Interviewer: The target is a DUF2442 domain-containing protein from the PVC group, possibly just one domain of it.

Target sequence: MDKLHDIEAVSFEGDCMRLVVDGTEHVFALQGISIRLLHASPEQRTNYEVSPSGYGIHWPAIDEDLSIDALLGVHHDLPRRASRATDPAR

Starting binder: MNEIKKEFLALVKYFQMLRVDGIYYRFMEKNGKFYIRRIGKNRTPPREITEKEIEFYLDKFIAMEEKLQ

Backbone model:
Amino acid sequence: MDKLHDIEAVSFEGDCMRLVVDGTEHVFALQGISIRLLHASPEQRTNYEVSPSGYGIHWPAIDEDLSIDALLGVHHDLPRRASRATDPAR
Amino acid sequence: MNEIKKEFLALVKYFQMLRVDGIYYRFMEKNGKFYIRRIGKNRTPPREITEKEIEFYLDKFIAMEEKLQ
């Protein structure tokens, strides 16, 4: 199966999260992406699970999920219904 | 477990998430049952999905996989 992303590193410093995704480093201010991670302890922050496809990251201790696509502004969006020209999905 | 559920389980374990009509969903499996939730700003608690929903979301996982190729 094809991977969406290679998530190569996840770390935290202060109120920021660093990701290395597809060979590129990204730094995110947590207050803009996750209040749960912003207020989490270091132990809670490091307790995460990366999806095998690289779609996202789950933090079980704080019940948080982040989508890599959403963080990067890249979308693999699907219509709820398969559409023909005049039959839009709902 | 039937073949549809086996295929769905493999996709759930590998992809875990989908975006459908702008909503991000996360899927989970426990003891042969499947669960779904919305994540991010549309967050909901997990709920068990139906057999009809398994078929629906399986088709969506397959469609997403095809877009990656």

Designer: All structures and binding outcomes here are computed by a model, not measured.

Interviewer: The first mutant changes the binder's Tyr14 to Phe and Gln16 to Asp. What do the original residues touch?

Designer: Tyr14, in the first helix, lies against the target's Met1, Asp2, Pro52 and Ser53 and hydrogen-bonds to its N-terminal backbone. Gln16, in the following loop, touches target Ser51. Predicted affinity increases, making this mutant the reference. Phe14 loses the N-terminal hydrogen bonds but keeps the packing, while Asp16 hydrogen-bonds to target His58. The hydroxyl seems dispensable, though either mutation could explain the gain.

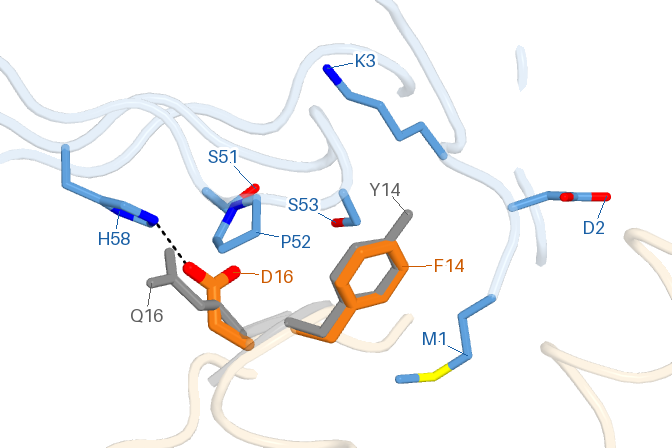
Tyr14 to Phe and Gln16 to Asp near target Met1, Ser53 and His58, with old side chains gray, new ones orange and target residues blue. These views use one predicted model apiece and draw its polar contacts as dashes; the description keeps to bonds found in a majority of the models.

Interviewer: What about Lys60 to Glu and Glu65 to Tyr, in the second helix?

Designer: Lys60 hydrogen-bonds to the target backbone from Pro79 to Arg81, and Glu65 touches target Met1. Predicted affinity decreases sharply. Tyr65 still meets Met1, but Glu60 makes no lasting contact, plausibly because a carboxylate cannot donate hydrogen bonds to backbone carbonyls.

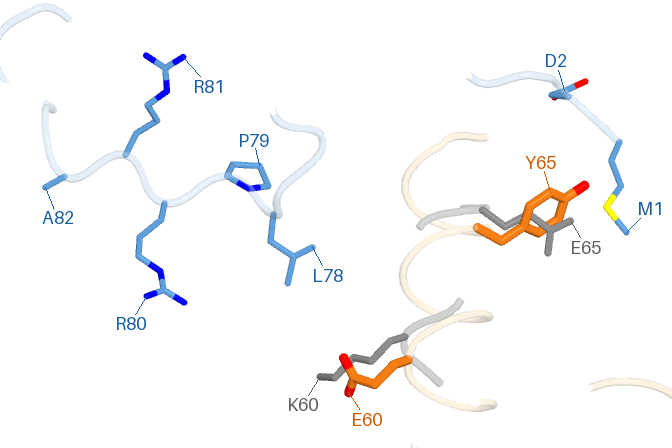
Lys60 to Glu and Glu65 to Tyr, with target Met1 and Leu78 through Ala82.

Interviewer: And Leu11 to Phe, Arg43 to Val and Glu65 to Met?

Designer: Helical Leu11 grazes target Met1, which Glu65 also touches. Arg43, in a loop, forms a salt bridge with target Asp63. The model finds this mutant far less likely to bind and cannot place it confidently. Losing the bridge may contribute.

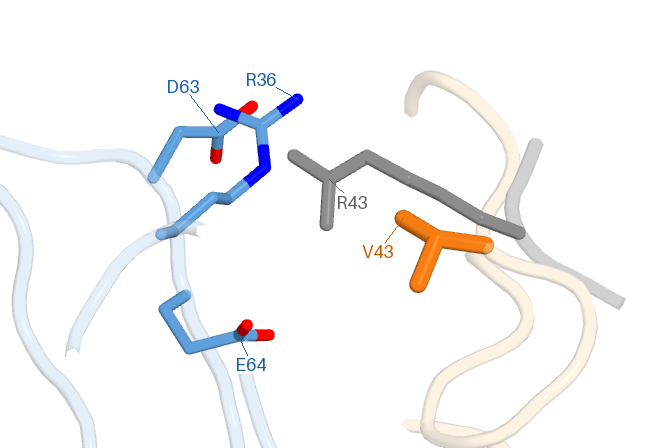
Arg43 to Val, overlaid on the reference pose, with target Arg36, Asp63 and Glu64.

Interviewer: Suppose we make Phe14 to Glu, Phe15 to Arg and Arg26 to Ser?

Designer: The phenylalanines cover the target's N-terminus and Ser53, while Arg26, on the second strand, engages target His58 and Asp65. Predicted affinity decreases greatly, and no reliable pose emerges. Aromatic packing and a salt bridge are removed together, so either could matter.

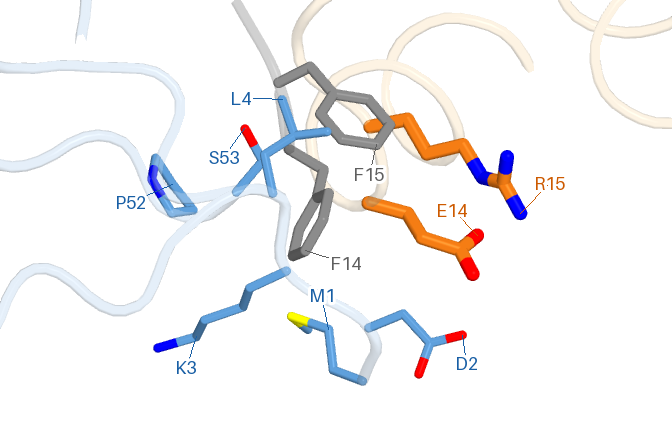
Phe14 to Glu and Phe15 to Arg, with target Met1 through Leu4, Pro52 and Ser53.

Interviewer: How about Lys13 to Val and Asp21 to Asn?

Designer: Lys13, in the first helix, brushes target Pro52. Loop residue Asp21 runs along target Asp77 to Arg80, bonding largely through its backbone. By the model, binding becomes much less likely, with an uncertain pose. The old contacts don't explain so large a loss.

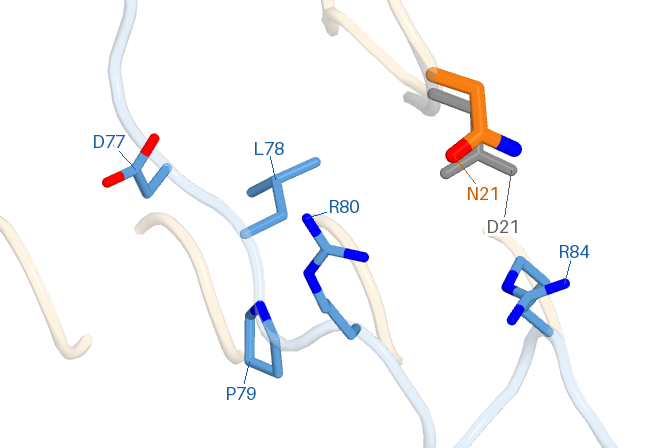
Asp21 to Asn, with target Asp77 through Arg80.

Interviewer: What happens with Tyr24 to Lys and Arg43 to Lys?

Designer: Tyr24, on the second strand, rests against target Tyr55, Ser67, Ala70 and His75, and Arg43 pairs with target Asp63. Predicted affinity decreases steeply, with no dependable placement. Position 43 stays positive, so charge there cannot alone preserve the interface.

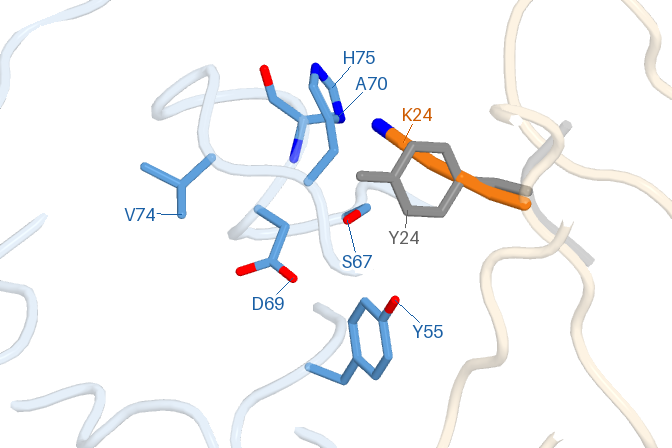
Tyr24 to Lys, overlaid on the reference pose, with target Tyr55, Ser67, Ala70 and His75.

Interviewer: Consider Arg26 to Leu with Lys60 to Glu.

Designer: Arg26 pairs with target Asp65, and Lys60 holds the target backbone around Arg80. This mutant is far less likely to bind, by the model, and lacks a trustworthy pose. Two separate polar anchors are probably lost at once.

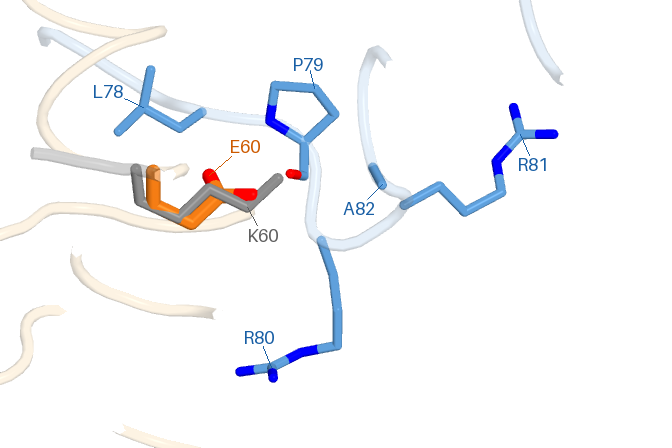
Lys60 to Glu, overlaid on the reference pose, with target Leu78 through Ala82.

Interviewer: And Met17 to Gln with Tyr57 to Trp?

Designer: Met17, on the first strand, nestles against target Tyr55, His58 and Ser67. Tyr57, in the second helix, hardly reaches target Arg80. Predicted affinity decreases substantially. Trp57 remains peripheral, Gln17 keeps only Tyr55, and binder Asp16 loses its bond to His58. A polar amide may fill this site less well than methionine.

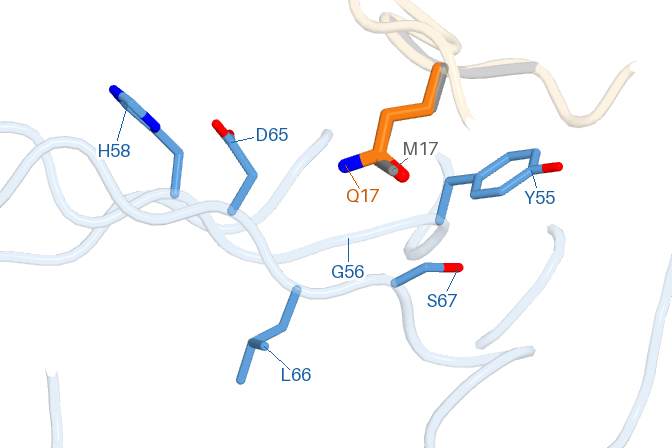
Met17 to Gln, with target Tyr55, His58 and Ser67.

Interviewer: What of Asp21 to Gly and Phe56 to Tyr?

Designer: Asp21 lies against target Pro79 and Arg80, and Phe56, in the second helix, also meets Arg80. Predicted affinity increases, and both mutations enter the reference. Gly21 keeps the backbone bonds to target Asp77 and Leu78, binder Val20 gains one to Arg80, and Tyr56 makes only slight contact. Glycine may let the loop settle better, though its effect isn't isolated.

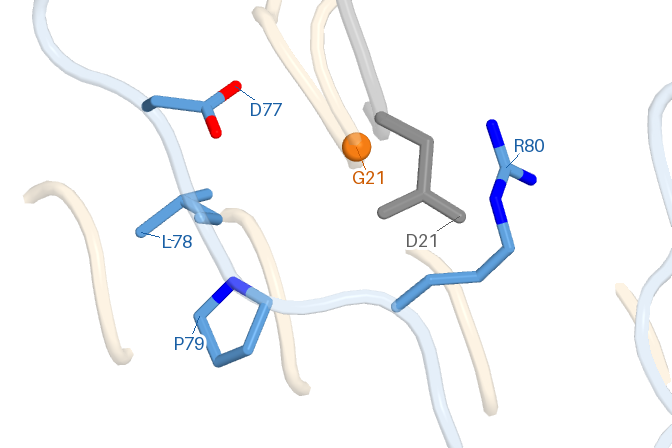
Asp21 to Gly, with target Asp77 through Arg80.

Interviewer: Next, Arg19 to Glu and Lys52 to Glu?

Designer: Arg19, on the first strand, forms a salt bridge with target Asp77. Lys52, in the second helix, has no stable contact. There is a large decrease in predicted affinity. Glu19 hydrogen-bonds to target His75 but sits near the like-charged Asp77, and binder Tyr24 loses His75. Repulsion is possible, but so is an indirect effect of Glu52, which still makes no lasting contact.

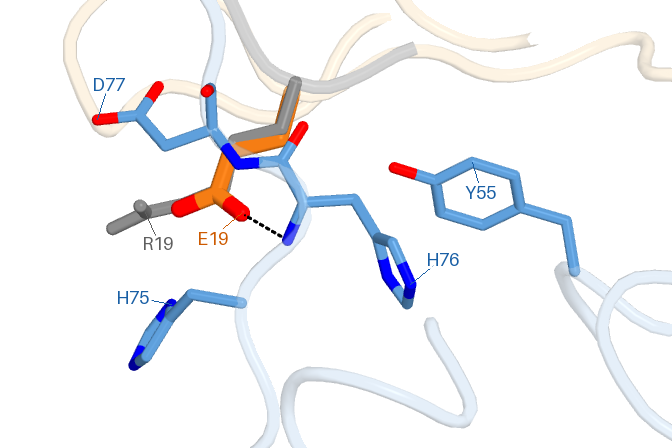
Arg19 to Glu, with target Tyr55, His75, His76 and Asp77.

Interviewer: How do Phe14 to Ile, Arg43 to Met and Leu68 to Met fare?

Designer: Phe14 and the second helix's Leu68 flank the target's N-terminus, and Arg43 pairs with target Asp63 and Glu64. Binding is much less likely in the model, which settles on no pose. Greasy replacements may substitute poorly for a flat ring and a charge pair.

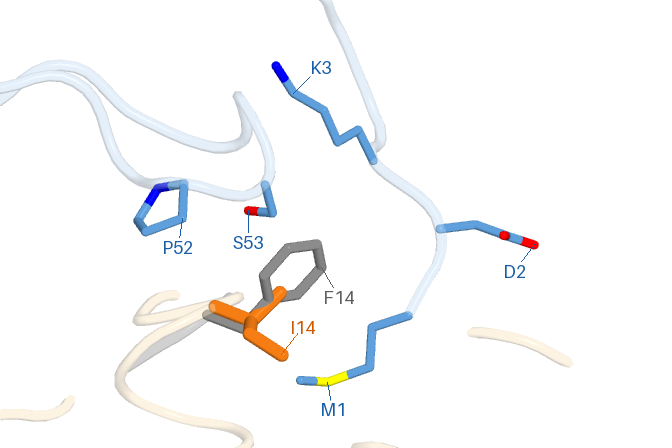
Phe14 to Ile, overlaid on the reference pose, with target Met1 through Lys3, Pro52 and Ser53.

Interviewer: And Arg19 to Ile with Arg43 to Leu?

Designer: Both arginines bridge to target acids, Arg19 to Asp77 and Arg43 to Asp63 and Glu64. Predicted affinity decreases heavily, leaving the pose unresolved. Neither replacement can hydrogen-bond through its side chain, which probably suits these polar sites badly.

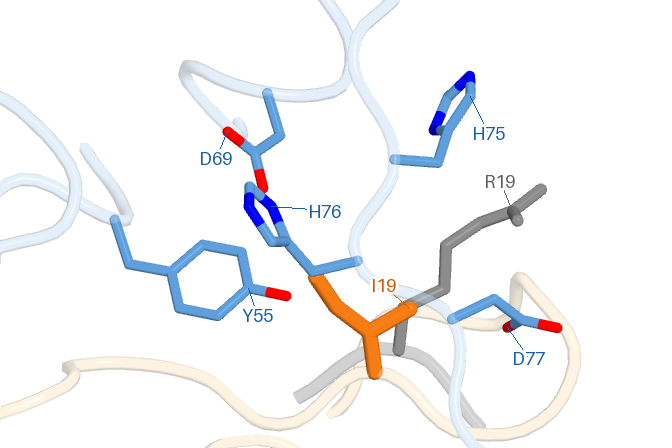
Arg19 to Ile, overlaid on the reference pose, with target Tyr55, His75 and Asp77.

Interviewer: What about Arg19 to Glu, Tyr24 to Asn and Glu66 to Lys?

Designer: Arg19 pairs with target Asp77, Tyr24 packs broadly and bonds to target His75, and Glu66, in the second helix, makes no persistent contact. The model rates this mutant more likely to bind, so it becomes the reference. Glu19 bonds to His75 and, through its backbone, to target Tyr55, despite nearby acids. Asn24 only skims target Ser67, and Lys66 stays clear. Thus neither the Arg19 bridge nor the Tyr24 ring is essential. Glu19's effect seems to depend on its companions: perhaps Asn24 leaves it room at His75, or Lys66 offsets its charge.

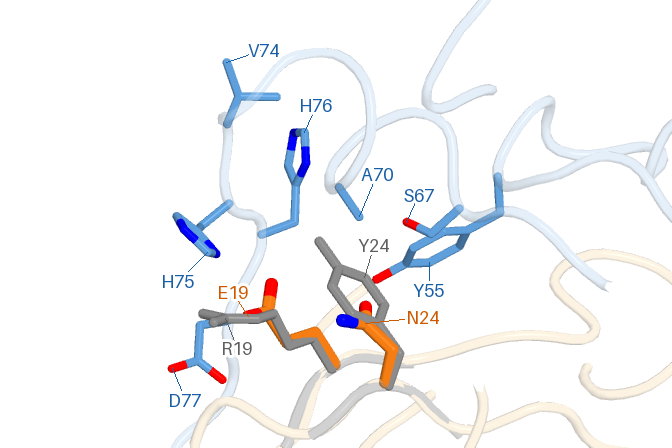
Arg19 to Glu and Tyr24 to Asn, with target Tyr55, Ser67, His75 and Asp77.

Interviewer: Take Val20 to Ile, Arg43 to Lys and Glu65 to Phe.

Designer: Val20, on the first strand, touches target Arg80, Arg43 bridges to target Asp63, and Glu65 meets target Met1. Predicted affinity decreases markedly. Ile20 loses a backbone bond to Arg80, Lys43 switches its bridge to target Glu64, and Phe65 lets go of Met1. These shifts may add up.

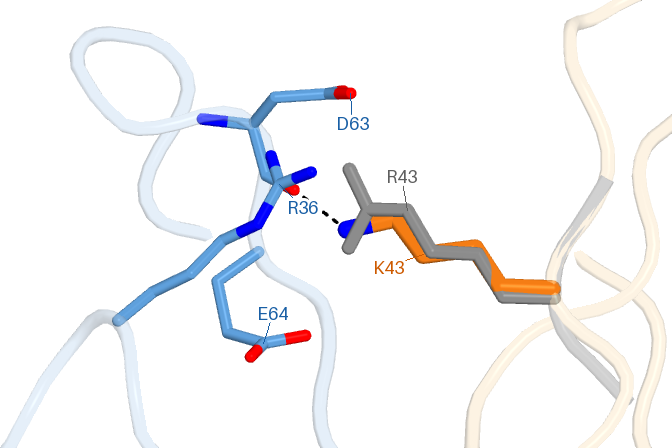
Arg43 to Lys, with target Arg36, Asp63 and Glu64.

Interviewer: And Phe14 to Arg, Glu19 to Ser and Asp59 to Asn?

Designer: Phe14 covers the target's N-terminus, Glu19 bonds to target His75, and Asp59, in the second helix, has no regular partner. This mutant is far less likely to bind, by the model. Ser19 trades His75 for target Asp77, while Arg14 retains only a backbone bond to target Ser53. The lost ring packing is a plausible cause.

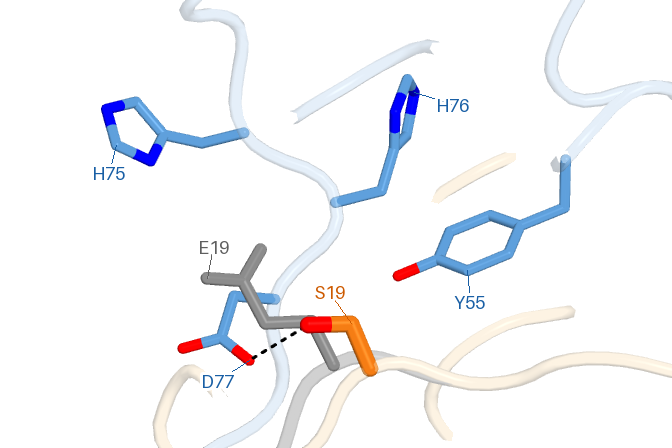
Glu19 to Ser, with target Tyr55, His75, His76 and Asp77.

Interviewer: What about Met17 to Arg and Met64 to Arg?

Designer: Met17 sits against target Tyr55, His58 and Ser67, and Met64, in the second helix, against target Leu4, His76 and Leu78. Predicted affinity decreases drastically, without a credible pose. Charged side chains probably fit these packed sites poorly.

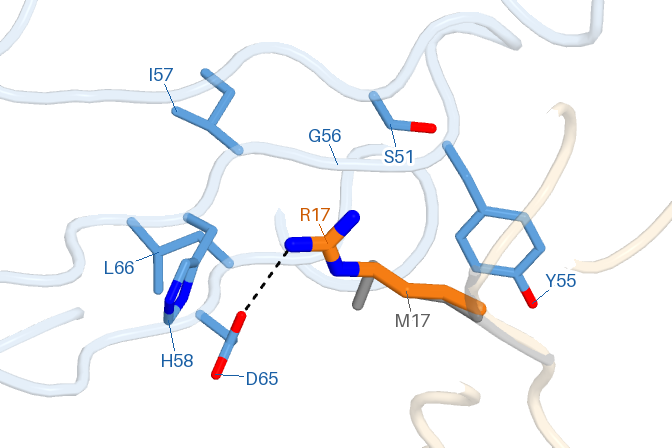
Met17 to Arg, with target Tyr55, Gly56, His58 and Asp65.

Interviewer: Which design comes out best?

Designer: The reference carrying Tyr14 to Phe, Gln16 to Asp, Arg19 to Glu, Asp21 to Gly, Tyr24 to Asn, Phe56 to Tyr and Glu66 to Lys. Its predicted affinity is far above the starting binder's, and the model is confident of its interface.

Final binder: MNEIKKEFLALVKFFDMLEVGGINYRFMEKNGKFYIRRIGKNRTPPREITEKEIEYYLDKFIAMEKKLQ

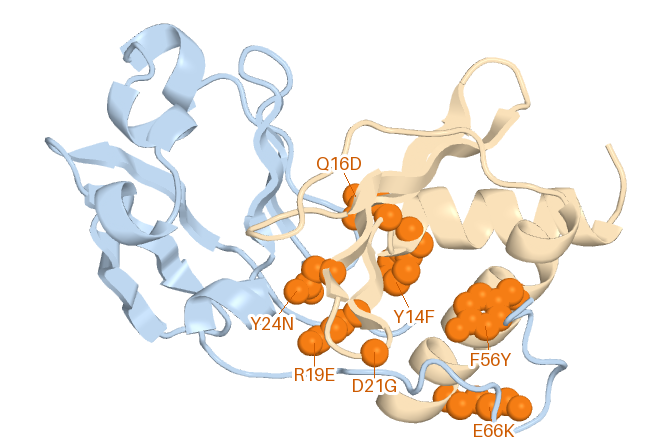
The final complex, target pale blue and binder pale orange, with side chains that differ from the start as orange spheres.

Interviewer: So what does this target want?

Designer: Mutations always come in groups, so assignments are tentative. The predictions favor aromatic rings at binder positions 14 and 15, against the target's N-terminus and Ser53, and methionines at 17 and 64 for packing. They favor Asp16 beside target His58, Arg26 and Arg43 facing target Asp65 and Asp63, and Lys60 holding the backbone around target Arg80. Binder positions 19 to 22 supply backbone hydrogen bonds, with glycine fitting at 21, and Glu19 doing well alongside Asn24 and Lys66. They argue against putting charges in the packed sites, replacing Arg26 or Arg43, or making position 60 acidic.